# Minibinder mutations against a bacterial GIY-YIG nuclease family protein

Target, a bacterial GIY-YIG nuclease family protein: MYIWVNMDKFEKEARKIISEISEVLGKEILSTSYRFEFLGIPHSAPKSLDNGKMAIYIFKYKDTYLKIGKVGAKSKARYTSQHYSPKSSISNLAKSILKDEVFSISHSITKENVGQWIKDNCQRINILIDEELGRLALSLIEAALHYKYNPKYEG

Starting minibinder: SLKEYQLRRLQAAYQKYRRHADKQREKIPDSKHVAKLYQKLDQLEAAIEAGQVEAGYDGMEESESLVFEADMEIAAQEEAQ

Predicted complex (target, then binder):
């Protein structure tokens, strides 16, 4: 079977990381138990997380990783809307961008436009992971990607 | 710890949402809108109790979603006034 060679660089790297973790630990993480979803630029926020799925979500601006996070199977807002809104008391991507005054001022990002700016300018990548893999596997993969890519906003 | 920090954030969201719900009840008592506000308070309270006894990773992520939802509901209602 001919394997399609135009897979995104991030996907190739992340799949390799997951495979190496599985090998080192002697715990199988089947490649069929997760898949990549590229939302593109511009993108819309996901409307829901499919039943039985967990996710890792990645926001990227050009060559800079802004945020990498995870969400369990039952969380709605963290997967869908939370990172686009500056109005919550909790830390999220929109608030992190606004707090980064050098970045936000230089890109004309304001409280009023940050949500749309993220949609218009950031790539969003989701790794959809079967819930059966368990929360420890989710956390392990997310931590590995965090360490590898060192996103600008970790909180 | 991270768990303790997130629990305090959830408690703060509860108090903020409670003050908001009480204000709305003073304006329009016994409405379906007010009843829904108190249902959300019950959800926040249940999440706080779960966090005080035993909260895993799922419990903490659900708590952040509840805080966010509470914040957005307050903001939307304040803009409507």
């Amino acid at each position: 079977m001919y394997i399609w060679v135009n897979m995104d660089k991030f996907e190739k790297e992340a799949r390799k990381i997951i495979s190496e973790i599985s090998e080192v630990l002697g715990k199988e993480i089947l490649s069929t138990s997760y898949r990549f979803e590229f939302l593109g630029i511009p993108h819309s926020a996901p409307k829901s997380l499919d039943n039985g799925k967990m996710a890792i979500y990645i926001f990227k601006y050009k060559d800079t990783y802004l945020k990498i996070g995870k969400v369990g199977a039952k969380s709605k807002a963290r997967y869908t809307s939370q990172h686009y809104s500056p109005k919550s008391s909790i830390s999220n991507l929109a608030k992190s961008i606004l707090k980064d005054e050098v970045f936000s001022i230089s890109h004309s990002i304001t409280k009023e436009n940050v949500g749309q700016w993220i949609k218009d300018n950031c790539q969003r990548i989701n790794i959809l992971i079967d819930e059966e893999l368990g929360r420890l596997a989710l956390s392990l993969i997310e931590a590995a990607l965090h360490y590898k890519y060192n996103p600008k906003y970790e909180g | 710890s991270l768990k303790e920090y997130q629990l305090r954030r959830l408690q703060a969201a509860y108090q903020k949402y409670r003050r908001h719900a009480d204000k709305q009840r003073e304006k329009i008592p016994d409405s379906k809108h007010v009843a829904k506000l108190y249902q959300k308070l019950d959800q926040l309270e249940a999440a706080i109790e779960a966090g005080q006894v035993e909260a895993g990773y799922d419990g903490m992520e659900e708590s952040e979603s509840l805080v966010f939802e509470a914040d957005m509901e307050i903001a939307a209602q304040e803009e409507a006034q």

All structures and effects on binding are a prediction model's presumably reasonable guesses, and none was measured.

## D71→F

D71→F, in the binder's third helix, greatly increased predicted affinity. The starting design had no reliable placement on the target, whereas this candidate docked with F71 against target loop residues S88 and S89. The ring probably helped by giving that loop a broad surface to rest on. The candidate became the parent sequence.

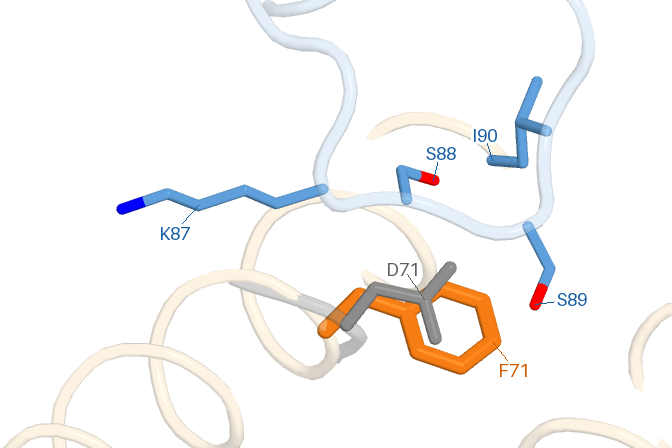
D71→F near target K87, S88, S89 and I90, with the old side chain gray, the new one orange and target residues blue. Dashes in these pictures mark polar contacts in a single prediction; the description keeps to bonds found in a majority of the models.

## E54→D/E64→Q

Predicted affinity decreased with E54→D/E64→Q. Binder position 54 kept its salt bridge to target R135, but position 64 traded a salt bridge with target R78 for a hydrogen bond to Q82. New packing of binder F68 on target I90 and binder E79 on target K87 did not compensate. The lost charge pair was the likelier cause, although this candidate alone could not separate the mutations.

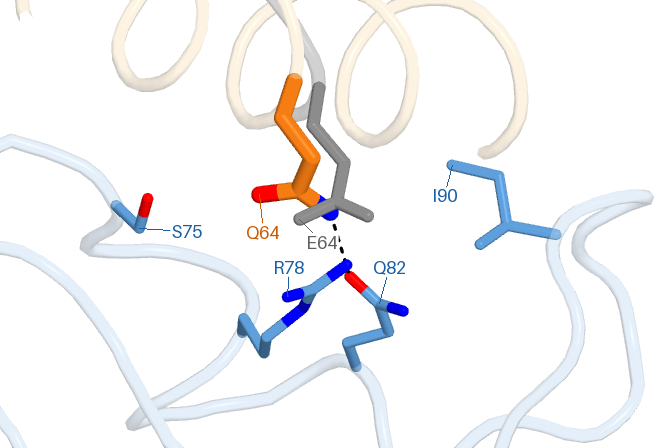
E64→Q with target S75, R78, Q82 and I90.

## F68→V

F68→V decreased predicted affinity. In the parent sequence, F68 lay across target A77, S81, Q82, S85 and S88, while valine reached only A77 and Q82. Binder L2, V67 and F71 also lost their respective contacts with target L136, I90 and S88. Despite new hydrogen bonds from binder E61 and E64, the smaller side chain apparently left too much of this patch uncovered.

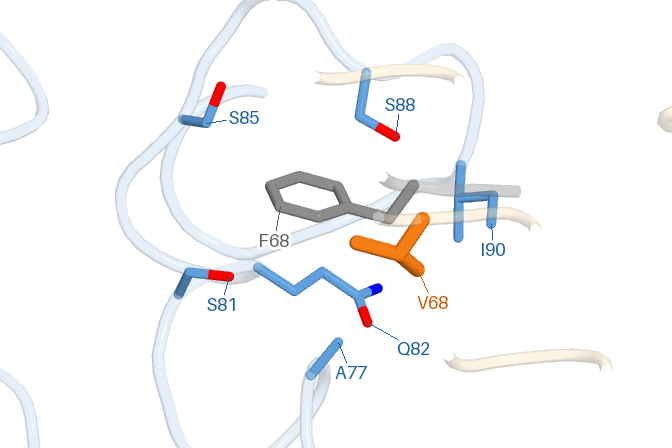
F68→V with target A77, S81, Q82, S85, S88 and I90.

## F71→W/M72→D

F71→W/M72→D caused a large decrease in predicted affinity. Tryptophan only grazed target S88 and S89, where phenylalanine had packed, and aspartate hardly reached target S85, where methionine had rested. Binder F68 lost target S81 and S85 while gaining R78. Either the bulkier ring or the shorter, charged side chain may have unsettled this end of the helix.

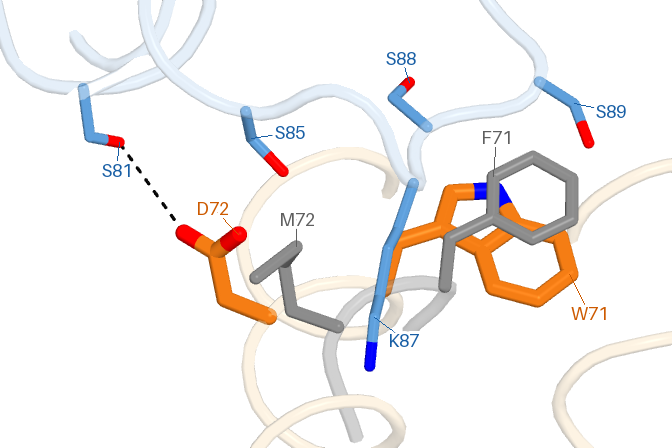
F71→W/M72→D with target S81, S85, K87, S88 and S89.

## E64→Y

With E64→Y, predicted affinity fell sharply. The binder's glutamate had formed a salt bridge with target R78, and the tyrosine candidate could not be placed with confidence. A neutral ring was presumably a poor substitute for a carboxylate beside that arginine.

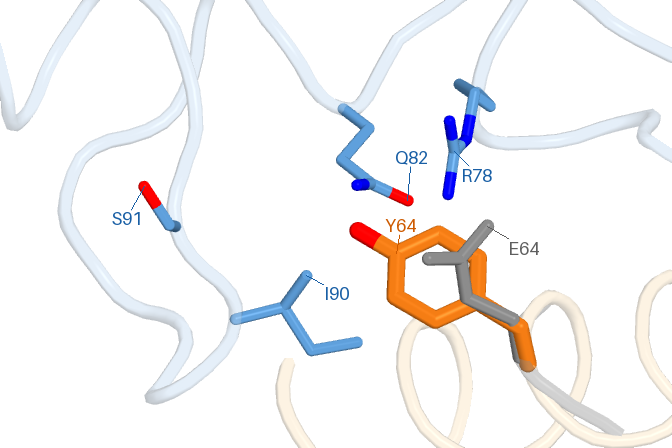
E64→Y laid onto the parent pose, with target R78, Q82, I90 and S91.

## E62→D

The E62→D candidate showed a steep decrease in predicted affinity. Binder E62 had rested against target K74, but with aspartate no dependable binding mode emerged. Since the charge was unchanged, the missing methylene may have mattered, either for reach or because aspartate supports helices less well.

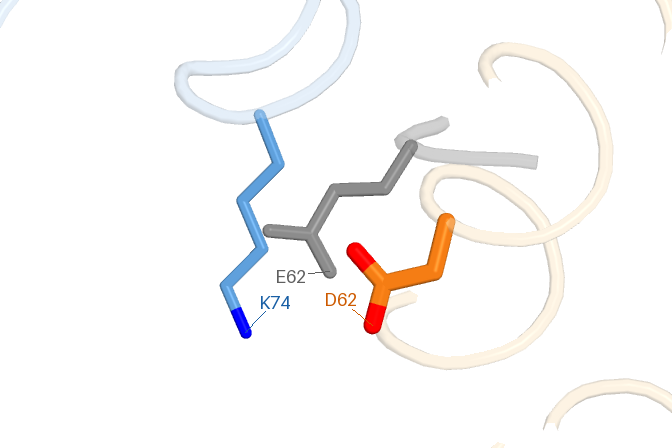
E62→D beside target K74.

## F68→Y

F68→Y lowered predicted affinity. Tyrosine retained the packing against target A77, S81, Q82 and S88 and added a hydrogen bond to S81, but lost S85. Binder E61 also gained a hydrogen bond to the backbone of target A73. The contacts did not clearly explain the decrease, though burying a hydroxyl can cost more than its hydrogen bond returns.

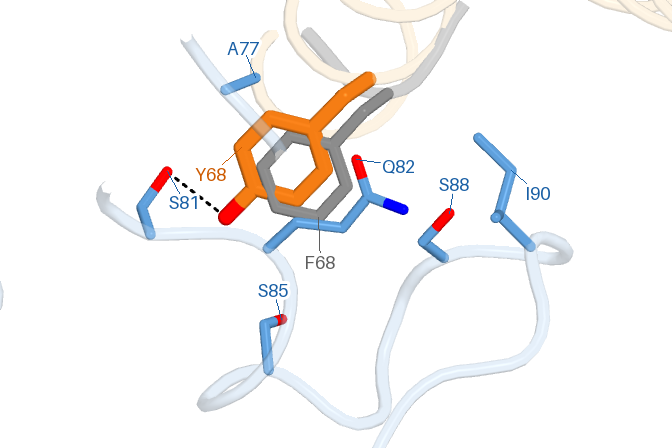
F68→Y with target A77, S81, Q82, S85, S88 and I90.

## E64→L

Predicted affinity decreased greatly after E64→L. Leucine could not reproduce the salt bridge to target R78, and the binder's placement became uncertain. Together with the tyrosine result, this suggested that hydrophobic bulk could not replace the charge at binder position 64.

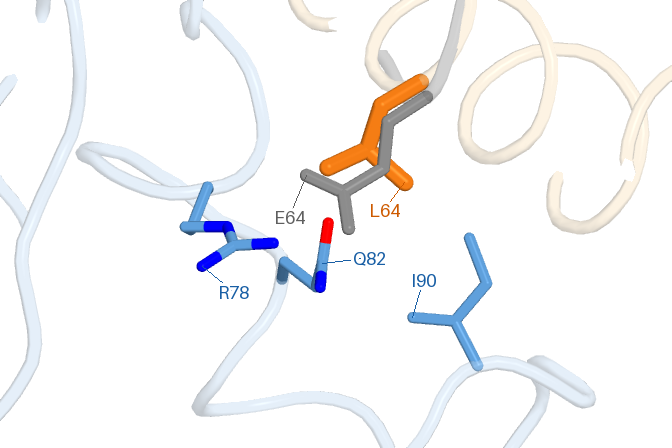
E64→L laid onto the parent pose, with target R78, Q82 and I90.

## E54→D

On its own, E54→D left predicted affinity essentially unchanged. Both acids formed a salt bridge with target R135, so this binder position seemed tolerant of a shorter side chain. The result pointed to E64→Q as the source of the earlier decrease with E54→D/E64→Q. The parent sequence still carried only D71→F.

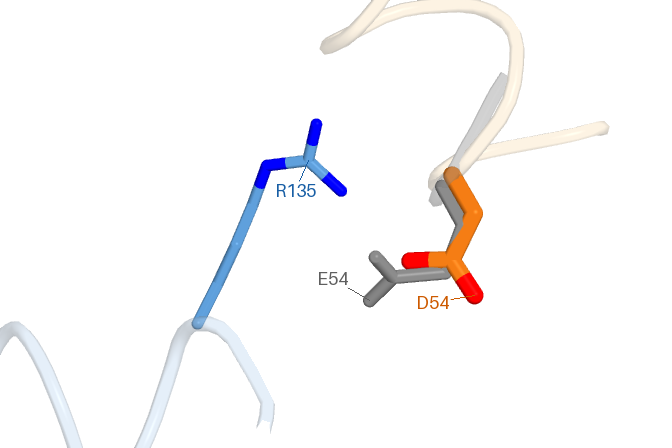
E54→D beside target R135.

## E64→S/F68→E

E64→S/F68→E sharply reduced predicted affinity. The mutations removed both the acid paired with target R78 and the ring covering target A77, S81, Q82, S85 and S88, and no convincing complex remained. Both binder positions had been sensitive individually, so both losses plausibly contributed.

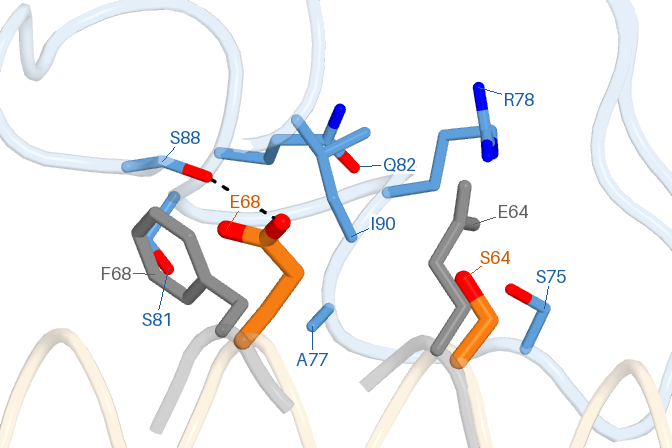
E64→S/F68→E with target S75, A77, R78, S81, Q82, S88 and I90.

## E61→D

E61→D produced a large drop in predicted affinity. Binder E61 had packed against target G72, K74 and S75, hydrogen-bonded to the K74 backbone and formed a salt bridge with R135. The aspartate candidate had no well-defined pose. Glutamate's extra length was probably needed to engage the target's loop and arginine at once.

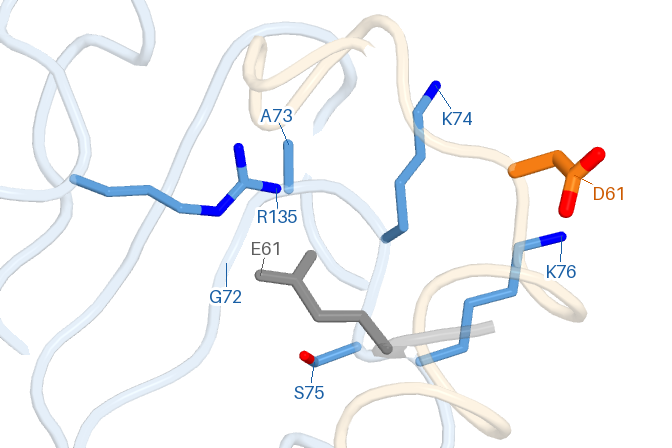
E61→D laid onto the parent pose, with target G72, A73, K74, S75, K76 and R135.

## D58→I

Predicted affinity was far lower with D58→I. Binder D58 had touched target K74 and paired with R135, whereas the isoleucine candidate could not be docked reliably. An acid suited the space between these basic residues, and a branched hydrocarbon presumably left their charges less well balanced.

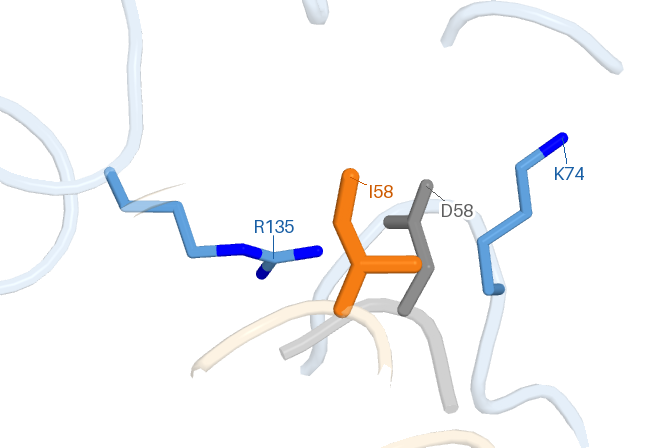
D58→I with target K74 and R135.

## H20→F/E54→V

H20→F/E54→V decreased predicted affinity by a wide margin. H20, in the binder's first helix, had only brushed target S89, while binder E54 had paired with target R135. The new pose was too uncertain to interpret. Losing the salt bridge, which aspartate had preserved, was a plausible cause, but an effect of F20 could not be excluded.

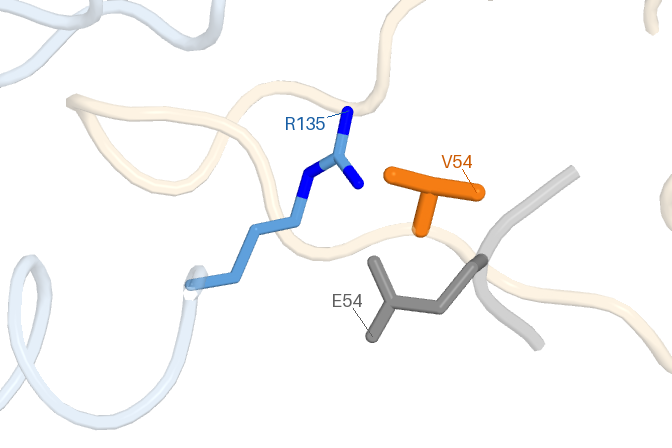
E54→V laid onto the parent pose, beside target R135.

## Y57→W/E62→Y

For Y57→W/E62→Y, predicted affinity dropped steeply. Binder positions 57 and 62 still lay against target R135 and K74, respectively. Elsewhere, binder L2 lost target L136 and binder E64 gained a hydrogen bond to target S75. These modest shifts did not explain so large a decrease, though removing negative charge near K74 may have contributed.

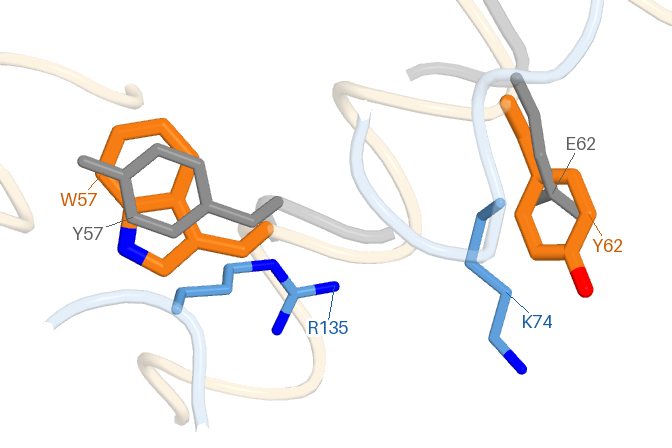
Y57→W/E62→Y with target K74 and R135.

## S65→N

S65→N increased predicted affinity. Serine, midway along the binder's third helix, had hydrogen-bonded to the backbone of target K76 and A77. Asparagine kept those bonds, reached the K74 backbone too, and packed against K76 and A77. Its longer side chain, with an amide that both donates and accepts hydrogen bonds, seemed a closer match for this exposed main chain. The mutation joined D71→F in the parent sequence.

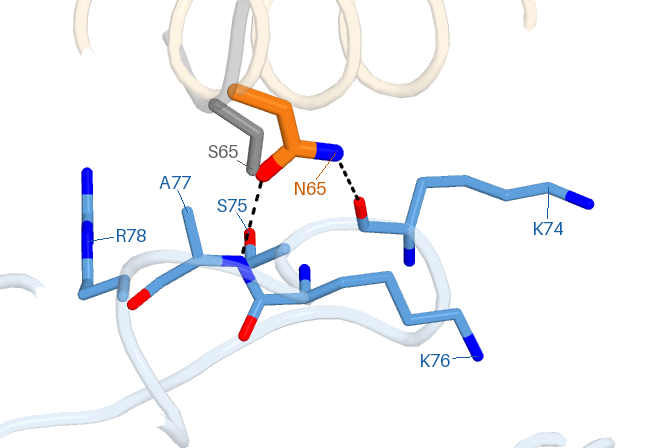
S65→N with target K74, S75, K76, A77 and R78.

## E69→Y

Predicted affinity rose with E69→Y. Binder E69, a helical turn beyond N65, had made no lasting contact with the target, but tyrosine settled against target A77. Covering the alanine's methyl group probably extended the packed surface beside binder F68. The mutation was carried into the parent sequence.

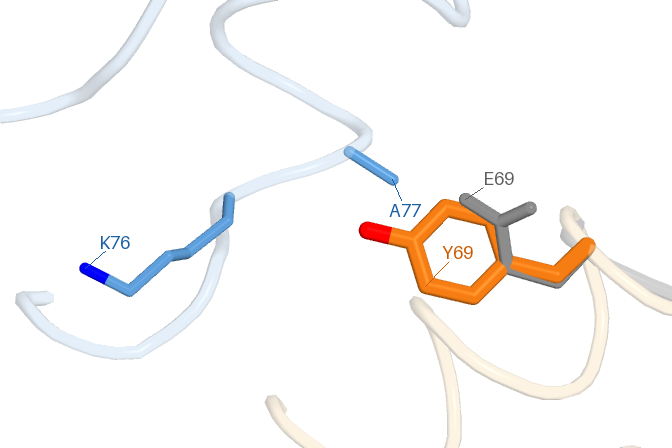
E69→Y with target K76 and A77.

## H20→L/F71→D

H20→L/F71→D increased predicted affinity. Binder L20 packed against target S89, which histidine had scarcely reached. Binder F71 had by then rested on target S88, S89 and I90. Aspartate gave up I90 but stayed against both serines and hydrogen-bonded to them, as well as to the S89 backbone. Binder E64 picked up target I90, while binder E61 lost its packing on target S75.

Position 71 thus returned to its starting residue. Perhaps aspartate could exploit the polar loop only once other contacts held the binder in place, although neither mutation was tested alone in this background. Both were kept.

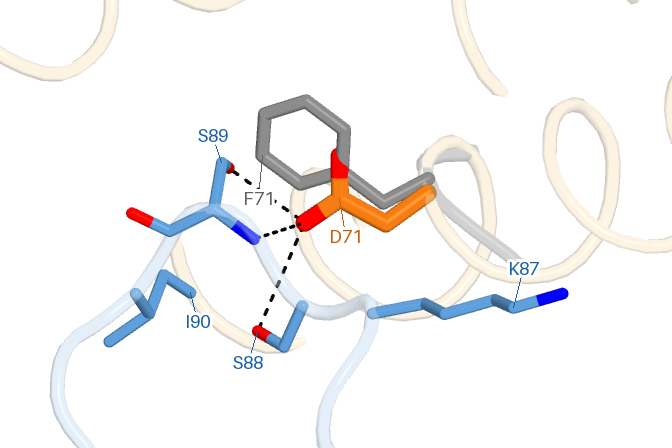
F71→D with target K87, S88, S89 and I90.

## H20→L/S65→N/E69→Y

The best design overall: SLKEYQLRRLQAAYQKYRRLADKQREKIPDSKHVAKLYQKLDQLEAAIEAGQVEAGYDGMEESENLVFYADMEIAAQEEAQ

It differed from the start by H20→L/S65→N/E69→Y, with far higher predicted affinity and a confidently modelled interface.

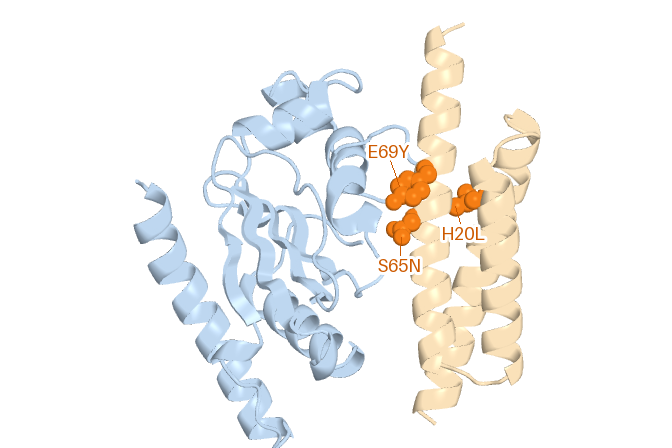
The final complex, with the target pale blue, the binder pale orange and side chains that differ from the start as orange spheres.

The predictions favored a third helix that presented acids to the target's basic residues. Binder E54, D58 and E61 paired with target R135, binder E62 lay against target K74, and binder E64 paired with target R78. Position 54 accepted either acid, whereas 61 and 62 preferred glutamate. Binder Y57 on target R135 and binder E79 paired with target K87 added contacts that were never tested individually.

The favored residues elsewhere were asparagine at binder position 65 for the target's exposed backbone, phenylalanine at 68 for the patch from target A77 to S88, and tyrosine at 69 over A77. Target S88 and S89 accepted phenylalanine at binder position 71, but in the final background the model preferred aspartate there together with leucine at 20.

The predictions argued against removing the charge at binder position 58 or 64, shortening the glutamate at 61 or 62, and shrinking F68 or giving it a hydroxyl. They also disfavored F71→W/M72→D, H20→F/E54→V and Y57→W/E62→Y, each judged only as a pair.